# Shaping an antibody's interface with MPRIP

The target is a segment of human myosin phosphatase Rho-interacting protein (MPRIP). The site is a patch of strands, loops and a short helix, rich in basic side chains.

Target sequence: KPIYGGWLLLAPDGTDFDNPVHRSRKWQRRFFILYEHGLLRYALDEMPTTLPQGTINMNQCTDVVDGEGRTGQKFSLCILTPEKEHFIRAETKEIVSGWLEMLMVYPR

Starting antibody Fv: VH: EVQLVESGGGLVQPGRSLRLSCAASGFTFSSYAMHWVRQAPGKGLEWVSTISGSGLITYYADSVEGRFTISRDNAKNSLYLQMNSLRAEDTAVYYCAKDYPIDEGYFDSWGQGTLVTVSS VL: DIQMTQSPSSLSASVGDRVTITCRASQSIWSVLAWYQQKPGKAPKLLIYAASTLQSGVPSRFSGSGSGTDFTLTISSLQPEDVATYYCQQYDYYPLTFGQGTKVEIK

Folding the sequences together gives this model.
């Protein structure tokens, strides 16, 4: 049922990258699990039984784009949904590239 | 069960260097961000530096950036703080602190501290 | 940098009293705040995180409240073992910053 997973950094809800103070906000380390039916869930640890901190319905995703221009951070992606933008960041290019490959199948 | 034991403190002259170590046990060390927090005698707590579990991401307080380097050796379950160009205002007890649940920025376990005194 | 201002700097109270310590952030930190207790000669101990969530093993007489910029730590019935200095700490922004501390004593 899970098809991909790993640790990523997630920008906190309400972060406005046009506000210079917000660029120093601490990104939240979360374990992400992508499920076969397009649910992307994240939680405080890697255990699937841990209550999730949140979810992203990738079936509603309109685009996954490079995030560096918006966030100022290398290895970042912006996941666009009608409700909001989600910003994630990996520690290495290899990690972010793997996630991009897995997530790019969802935008229409 | 979580144990953090700092070492390497001592008396040192201004401008000199000192390296602090923290031996960790009782948890999967490589999974957790680790921190150094200091406390000058009779004063409050001051965050010094943070390093991610992988060691690839580091942060420093402005007062130490450029002079201090945080590092870790995950094979040895050890956290380090290399302190160069020491100043009198660096005099403090230095605590090693463990993040919870992974990299949130608050500290659920602390070591006993090691005293660094910078004095002529 | 987010400045954290605690009030009062010190207080004295009797065993059984309700004690309230406040912490104000210089800008909103949502609920991204922790409270610590530090007894003389010891390392700090985490009491509360996420402004109001009690750390495992911490007595229920401790509670936290607030969001945005104004936060409160409450000890509902002060006990002799609660003599300590209490610190708030924000973890929403780098640098991570602490309040200056509140020393609690028994009359």
């Amino acid at each position: 049922k899970p098809i991909y997973g790993g640790w990523l950094l997630l920008a906190p809800d309400g972060t406005d990258f046009d506000n210079p103070v917000h660029r120093s906000r601490k990104w939240q380390r979360r374990f992400f699990i992508l499920y076969e039916h397009g649910l992307l869930r994240y939680a405080l640890d890697e255990m699937p039984t841990t209550l999730p901190q949140g979810t992203i319905n990738m079936n509603q995703c309109t685009d996954v784009v490079d995030g560096e221009g918006r966030t100022g951070q290398k290895f970042s992606l912006c996941i666009l949904t009608p409700e909001k933008e989600h910003f994630i960041r990996a520690e290495t290019k290899e990690i972010v590239s793997g996630w991009l490959e897995m997530l790019m199948v969802y935008p229409r | 069960e979580v144990q953090l034991v700092e070492s390497g403190g001592g008396l040192v002259q201004p401008g000199r260097s000192l390296r602090l170590s923290c031996a960790a046990s009782g948890f999967t060390f490589s999974s957790y961000a680790m921190h150094w927090v200091r406390q000058a005698p009779g004063k409050g707590l001051e965050w010094v530096s943070t390093i991610s579990g992988s060691g690839l991401i580091t942060y420093y307080a402005d007062s130490v950036e450029g002079r201090f380097t945080i590092s870790r050796d995950n094979a040895k379950n050890s956290l380090y703080l290399q302190m160069n160009s020491l100043r009198a205002e660096d005099t403090a007890v230095y605590y090693c602190a463990k993040d919870y649940p992974i990299d949130e920025g608050y500290f659920d376990s602390w070591g006993q501290g090691t005293l660094v005194t910078v004095s002529s | 940098d987010i400045q954290m201002t605690q009030s009062p700097s010190s207080l004295s109270a009797s065993v059984g009293d309700r004690v309230t310590i406040t912490c104000r952030a210089s800008q909103s930190i949502w609920s991204v705040l922790a409270w610590y207790q530090q007894k003389p000669g010891k390392a700090p101990k985490l009491l509360i995180y996420a402004a109001s969530t009690l750390q495992s093993g911490v007595p229920s007489r401790f509670s936290g409240s607030g969001s945005g910029t104004d936060f409160t730590l409450t000890i509902s019935s002060l006990q002799p073992e609660d003599v300590a200095t209490y610190y708030c700490q924000q973890y929403d922004y780098y640098p991570l910053t602490f309040g200056q501390g509140t020393k609690v004593e028994i009359k």

Antibody residues carry H: (heavy) or L: (light) and are numbered sequentially along each chain; target residues have no prefix. All structures and outcomes come from computational prediction, and none is measured.

At the start, CDR-L3 lies along the target from Val21 to Lys26, and CDR-H3 forms salt bridges with Lys26 and Arg30. CDR-H2 meets Glu91, while CDR-L1 rests against Gly14. Each mutant is compared with the parent sequence, the best design up to that point.

## 1. L:V32E

Is it true that L:V32E would favor binding? No, predicted binding is about the same, and the parent sequence stays. L:Val32, in CDR-L1, has no stable target contact. The glutamate mutant cannot be placed reliably, so contacts offer no explanation.

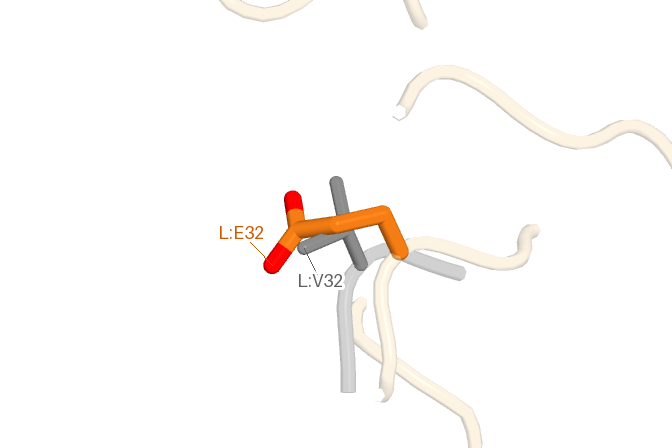
L:V32E has no target residue near enough to draw; close-ups show the old side chain gray, the new one orange and target residues blue. Only one of the repeated predictions is pictured each time, with dashes for its possible hydrogen bonds; the text goes by what most predictions agree on, which may be fewer bonds.

## 2. L:V32Y

Would L:V32Y hurt the antibody's grip? Yes, it is predicted to weaken binding, so valine stays. Tyrosine may be too bulky here, but the modelled pose is too uncertain to confirm that.

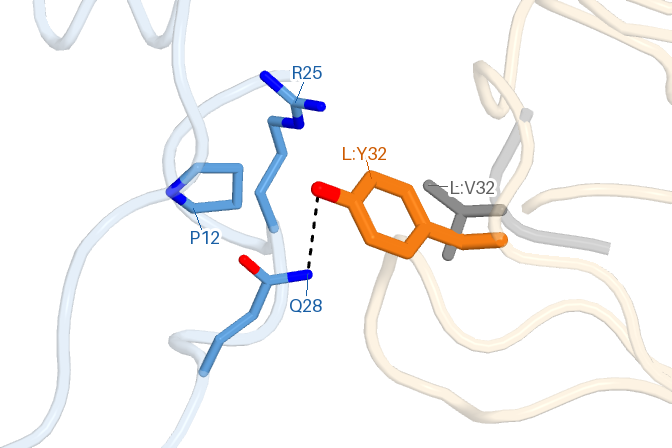
L:V32Y with target Pro12, Arg25 and Gln28.

## 3. L:V32H

Would L:V32H count as an affinity-maturing change? Yes, predicted affinity rises greatly, and this mutant becomes the parent sequence. Unlike valine, histidine brushes Arg25 and Gln28. Elsewhere, H:Ser52 gains a hydrogen bond to Glu91, and L:Trp30 settles against Asp13. With so little direct contact, the compact polar ring may help mainly by seating the surrounding loops.

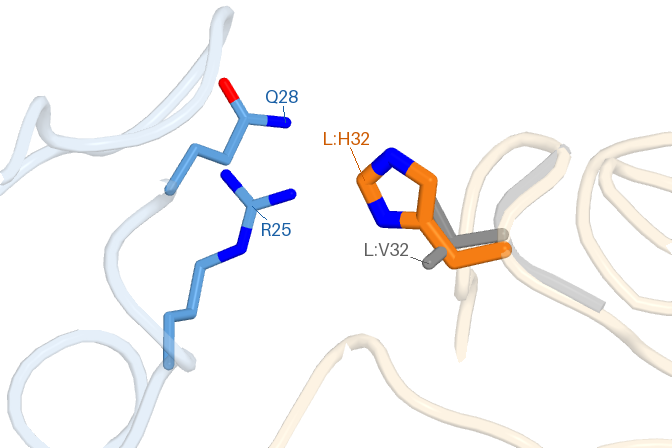
L:V32H with target Arg25 and Gln28.

## 4. L:Y93K

Would swapping the parent sequence for L:Y93K improve the antibody? No, it is a large predicted setback. L:Tyr93, in CDR-L3, lies against Val21, Ser24 and Arg25, whereas the lysine mutant finds no dependable pose. Losing the ring and adding positive charge near Arg25 could both contribute.

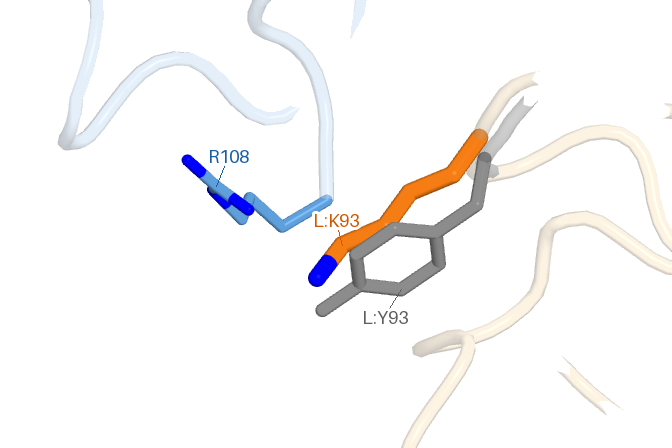
L:Y93K with target Arg108, the parent overlaid on the new pose.

## 5. L:Y93E

Plainly, does L:Y93E help or harm? It harms predicted binding severely, and tyrosine stays. Glutamate might seem a match for Arg25, yet this pose is also uncertain. Since both charges fare badly, the broad aromatic surface is probably what matters.

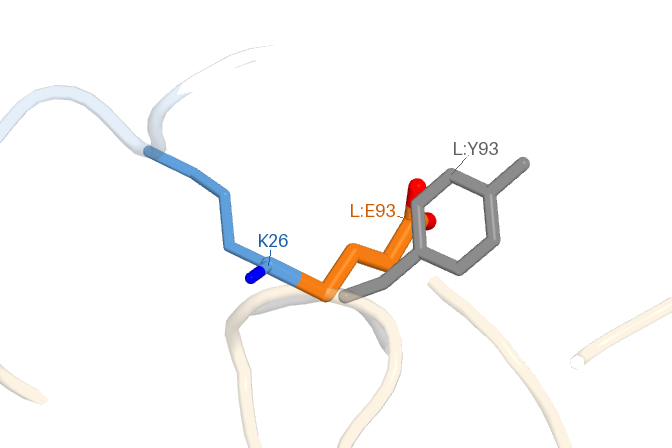
L:Y93E with target Lys26, the parent overlaid on the new pose.

## 6. H:S54R

Would H:S54R tighten or loosen the grip? It loosens the modelled grip sharply and is dropped. In CDR-H2, serine's hydrogen bond to Glu91 becomes a salt bridge, but H:Ser52 and H:Ile57 lose their contacts with Glu91. L:Trp30 also trades Asp13 for Arg25, and L:His32 gains a hydrogen bond to Gln28. The long arginine seems to disturb more than its charge pairing repays.

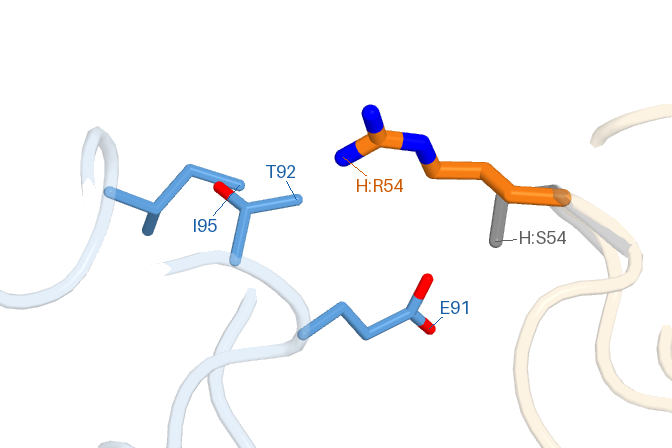
H:S54R with target Glu91, Thr92 and Ile95.

## 7. L:Y91R

True or false: would L:Y91R favor binding? False; it is predicted to disfavor binding strongly and is set aside. L:Tyr91, in CDR-L3, only grazes Lys26, and the mutant has no reliable placement. Repulsion from Lys26 or lost support for the loop is possible.

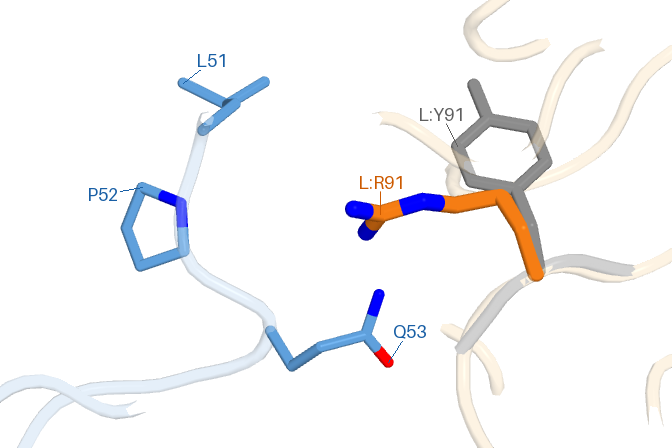
L:Y91R with target Leu51, Pro52 and Gln53, the parent overlaid on the new pose.

## 8. L:H32F

Would L:H32F hurt the hold on the target? Yes, computed binding is much weaker, so histidine stays. Its light contacts with Arg25 and Gln28 give way to an uncertain pose. Taken with the tyrosine result, this suggests that histidine's smaller size or ring nitrogens matter more than aromaticity.

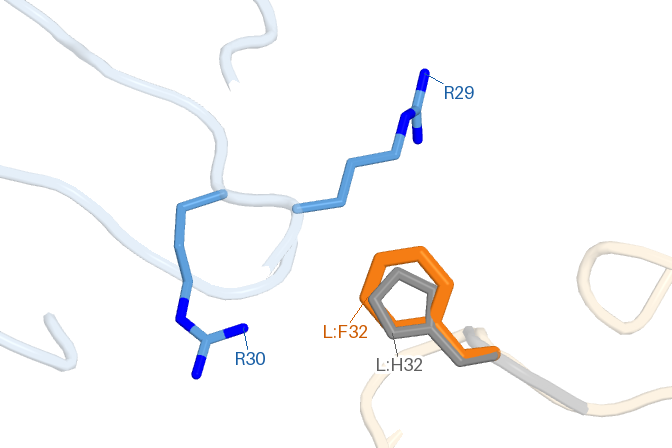
L:H32F with target Arg29 and Arg30, the parent overlaid on the new pose.

## 9. L:Y94W

Does L:Y94W mature affinity? Yes, slightly, in the prediction, and it joins the parent sequence. Both residues at this CDR-L3 position form a backbone hydrogen bond with Ser24 and lean on Lys26. L:Tyr93 gains contact with His22, while H:Ser52 loses its bond to Glu91. The larger ring may cover the lysine's hydrocarbon stem a little better.

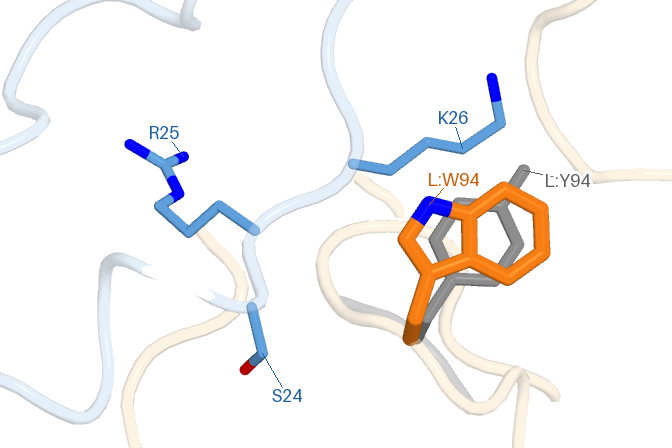
L:Y94W with target Ser24, Arg25 and Lys26.

## 10. H:E104L

Would moving to H:E104L be an improvement? No, predicted binding falls steeply, and glutamate stays. Leucine replaces this CDR-H3 residue's salt bridge to Arg30 with a backbone hydrogen bond to Lys26. Among other shifts, H:Asp103 loses its Lys26 salt bridge and approaches the like-charged Glu91. New CDR-H2 packing against Arg89 and Thr92 apparently cannot replace the lost charge pairs.

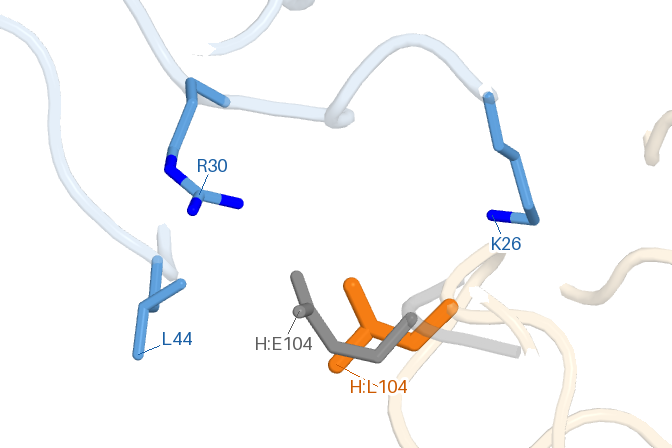
H:E104L with target Lys26, Arg30 and Leu44.

## 11. H:I57E

Put simply, does H:I57E help or harm? It helps predicted binding and is carried forward. Like isoleucine, this CDR-H2 glutamate rests against Glu91, but it adds a salt bridge to Arg89, and H:Ser52 regains its bond to Glu91. These gains appear to outweigh bringing two negative charges close together.

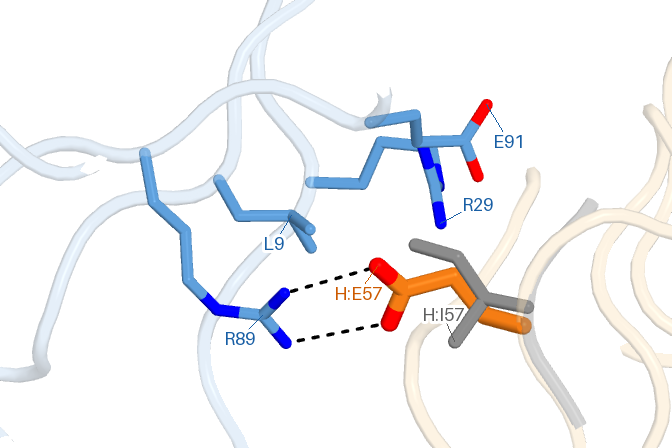
H:I57E with target Leu9, Arg29, Arg89 and Glu91.

## 12. L:D92T

Does L:D92T tighten or loosen the hold? It loosens the predicted hold greatly, so aspartate stays. Threonine keeps CDR-L3's backbone hydrogen bond with Lys26 but loses the salt bridge to Arg25. Contacts also shift elsewhere, with losses at Glu91 and Leu44 and gains at Pro12, Lys26 and Arg29. The missing charge is the likeliest cause.

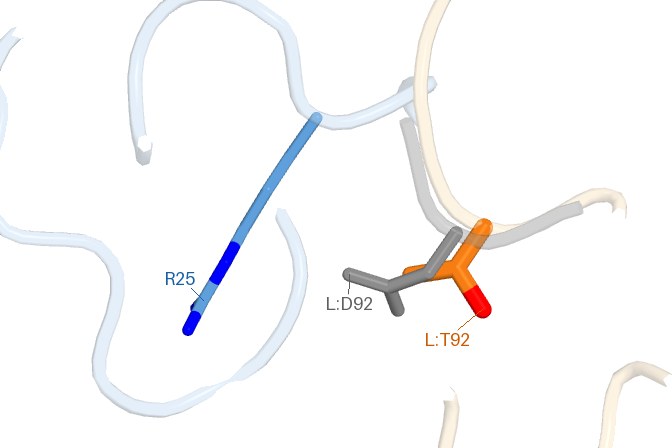
L:D92T with target Arg25.

## 13. H:P101V

Is it true that H:P101V would favor binding? No, it is slightly disfavored in the model, and proline stays. Proline, in CDR-H3, nestles against Leu44, which valine hardly reaches. H:Ile102 gains contact with Arg29, but CDR-H2 loses some contacts with Glu91 and Arg89. Proline's rigidity may help shape the loop.

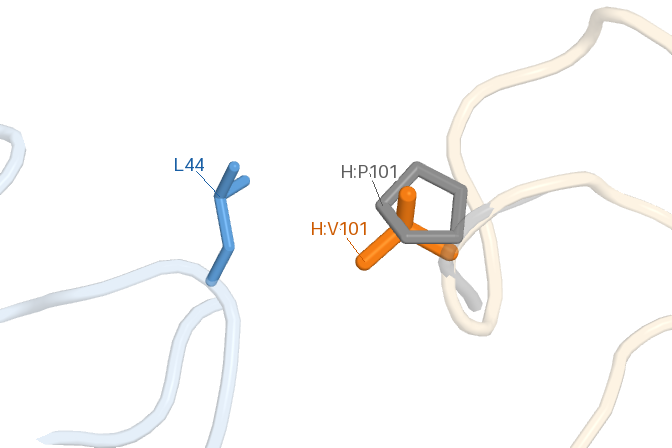
H:P101V with target Leu44.

## 14. L:Y91Q

Would L:Y91Q hurt the grip? Yes, binding is expected to weaken greatly, and the parent sequence stands. Glutamine skims Lys26 just as tyrosine does, so direct contact does not explain the result. The heavy chain gains contacts with Arg29 and Leu44 while losing some with Glu91 and Arg89. As arginine also fares badly, tyrosine may support the arrangement of the loops.

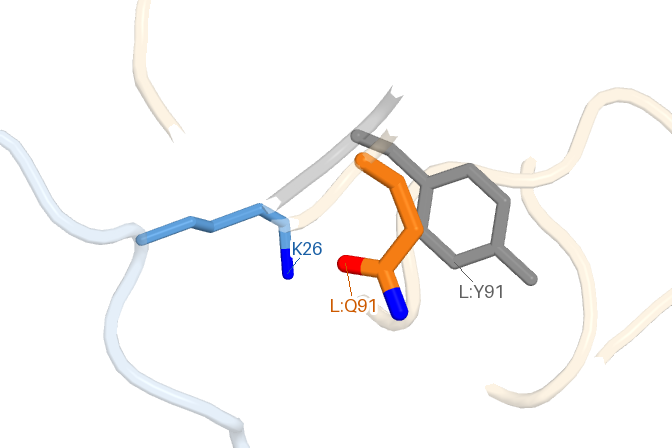
L:Y91Q with target Lys26.

## What the predictions favor

The best design combines L:V32H, L:Y94W and H:I57E. It has a confidently modelled interface and far better predicted binding than the start.

Final sequence: VH: EVQLVESGGGLVQPGRSLRLSCAASGFTFSSYAMHWVRQAPGKGLEWVSTISGSGLETYYADSVEGRFTISRDNAKNSLYLQMNSLRAEDTAVYYCAKDYPIDEGYFDSWGQGTLVTVSS VL: DIQMTQSPSSLSASVGDRVTITCRASQSIWSHLAWYQQKPGKAPKLLIYAASTLQSGVPSRFSGSGSGTDFTLTISSLQPEDVATYYCQQYDYWPLTFGQGTKVEIK

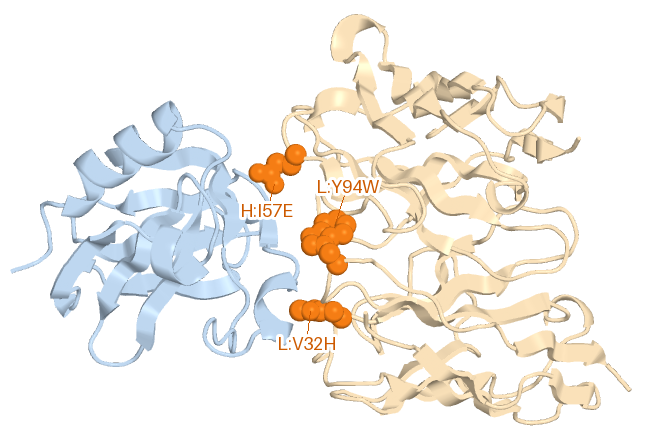
The final complex, with the target pale blue, the antibody pale orange and side chains that differ from the start as orange spheres.

The predictions favor acidic side chains facing the target's basic ones: L:Asp92 at Arg25, H:Glu104 at Arg30 and H:Glu57 at Arg89. H:Asp103, never varied here, pairs with Lys26 and Arg29. They also favor aromatic CDR-L3 residues (L:Tyr91, L:Tyr93 and L:Trp94), histidine at L:32, a small hydrogen-bonding residue at H:54 beside Glu91 and, mildly, proline at H:101 against Leu44.

They argue against removing the charges at L:92 or H:104, replacing the tyrosines at L:91 or L:93 with flexible polar residues, and placing phenylalanine or tyrosine at L:32. Arginine at H:54 is also best avoided, since its salt bridge comes with the loss of neighboring contacts.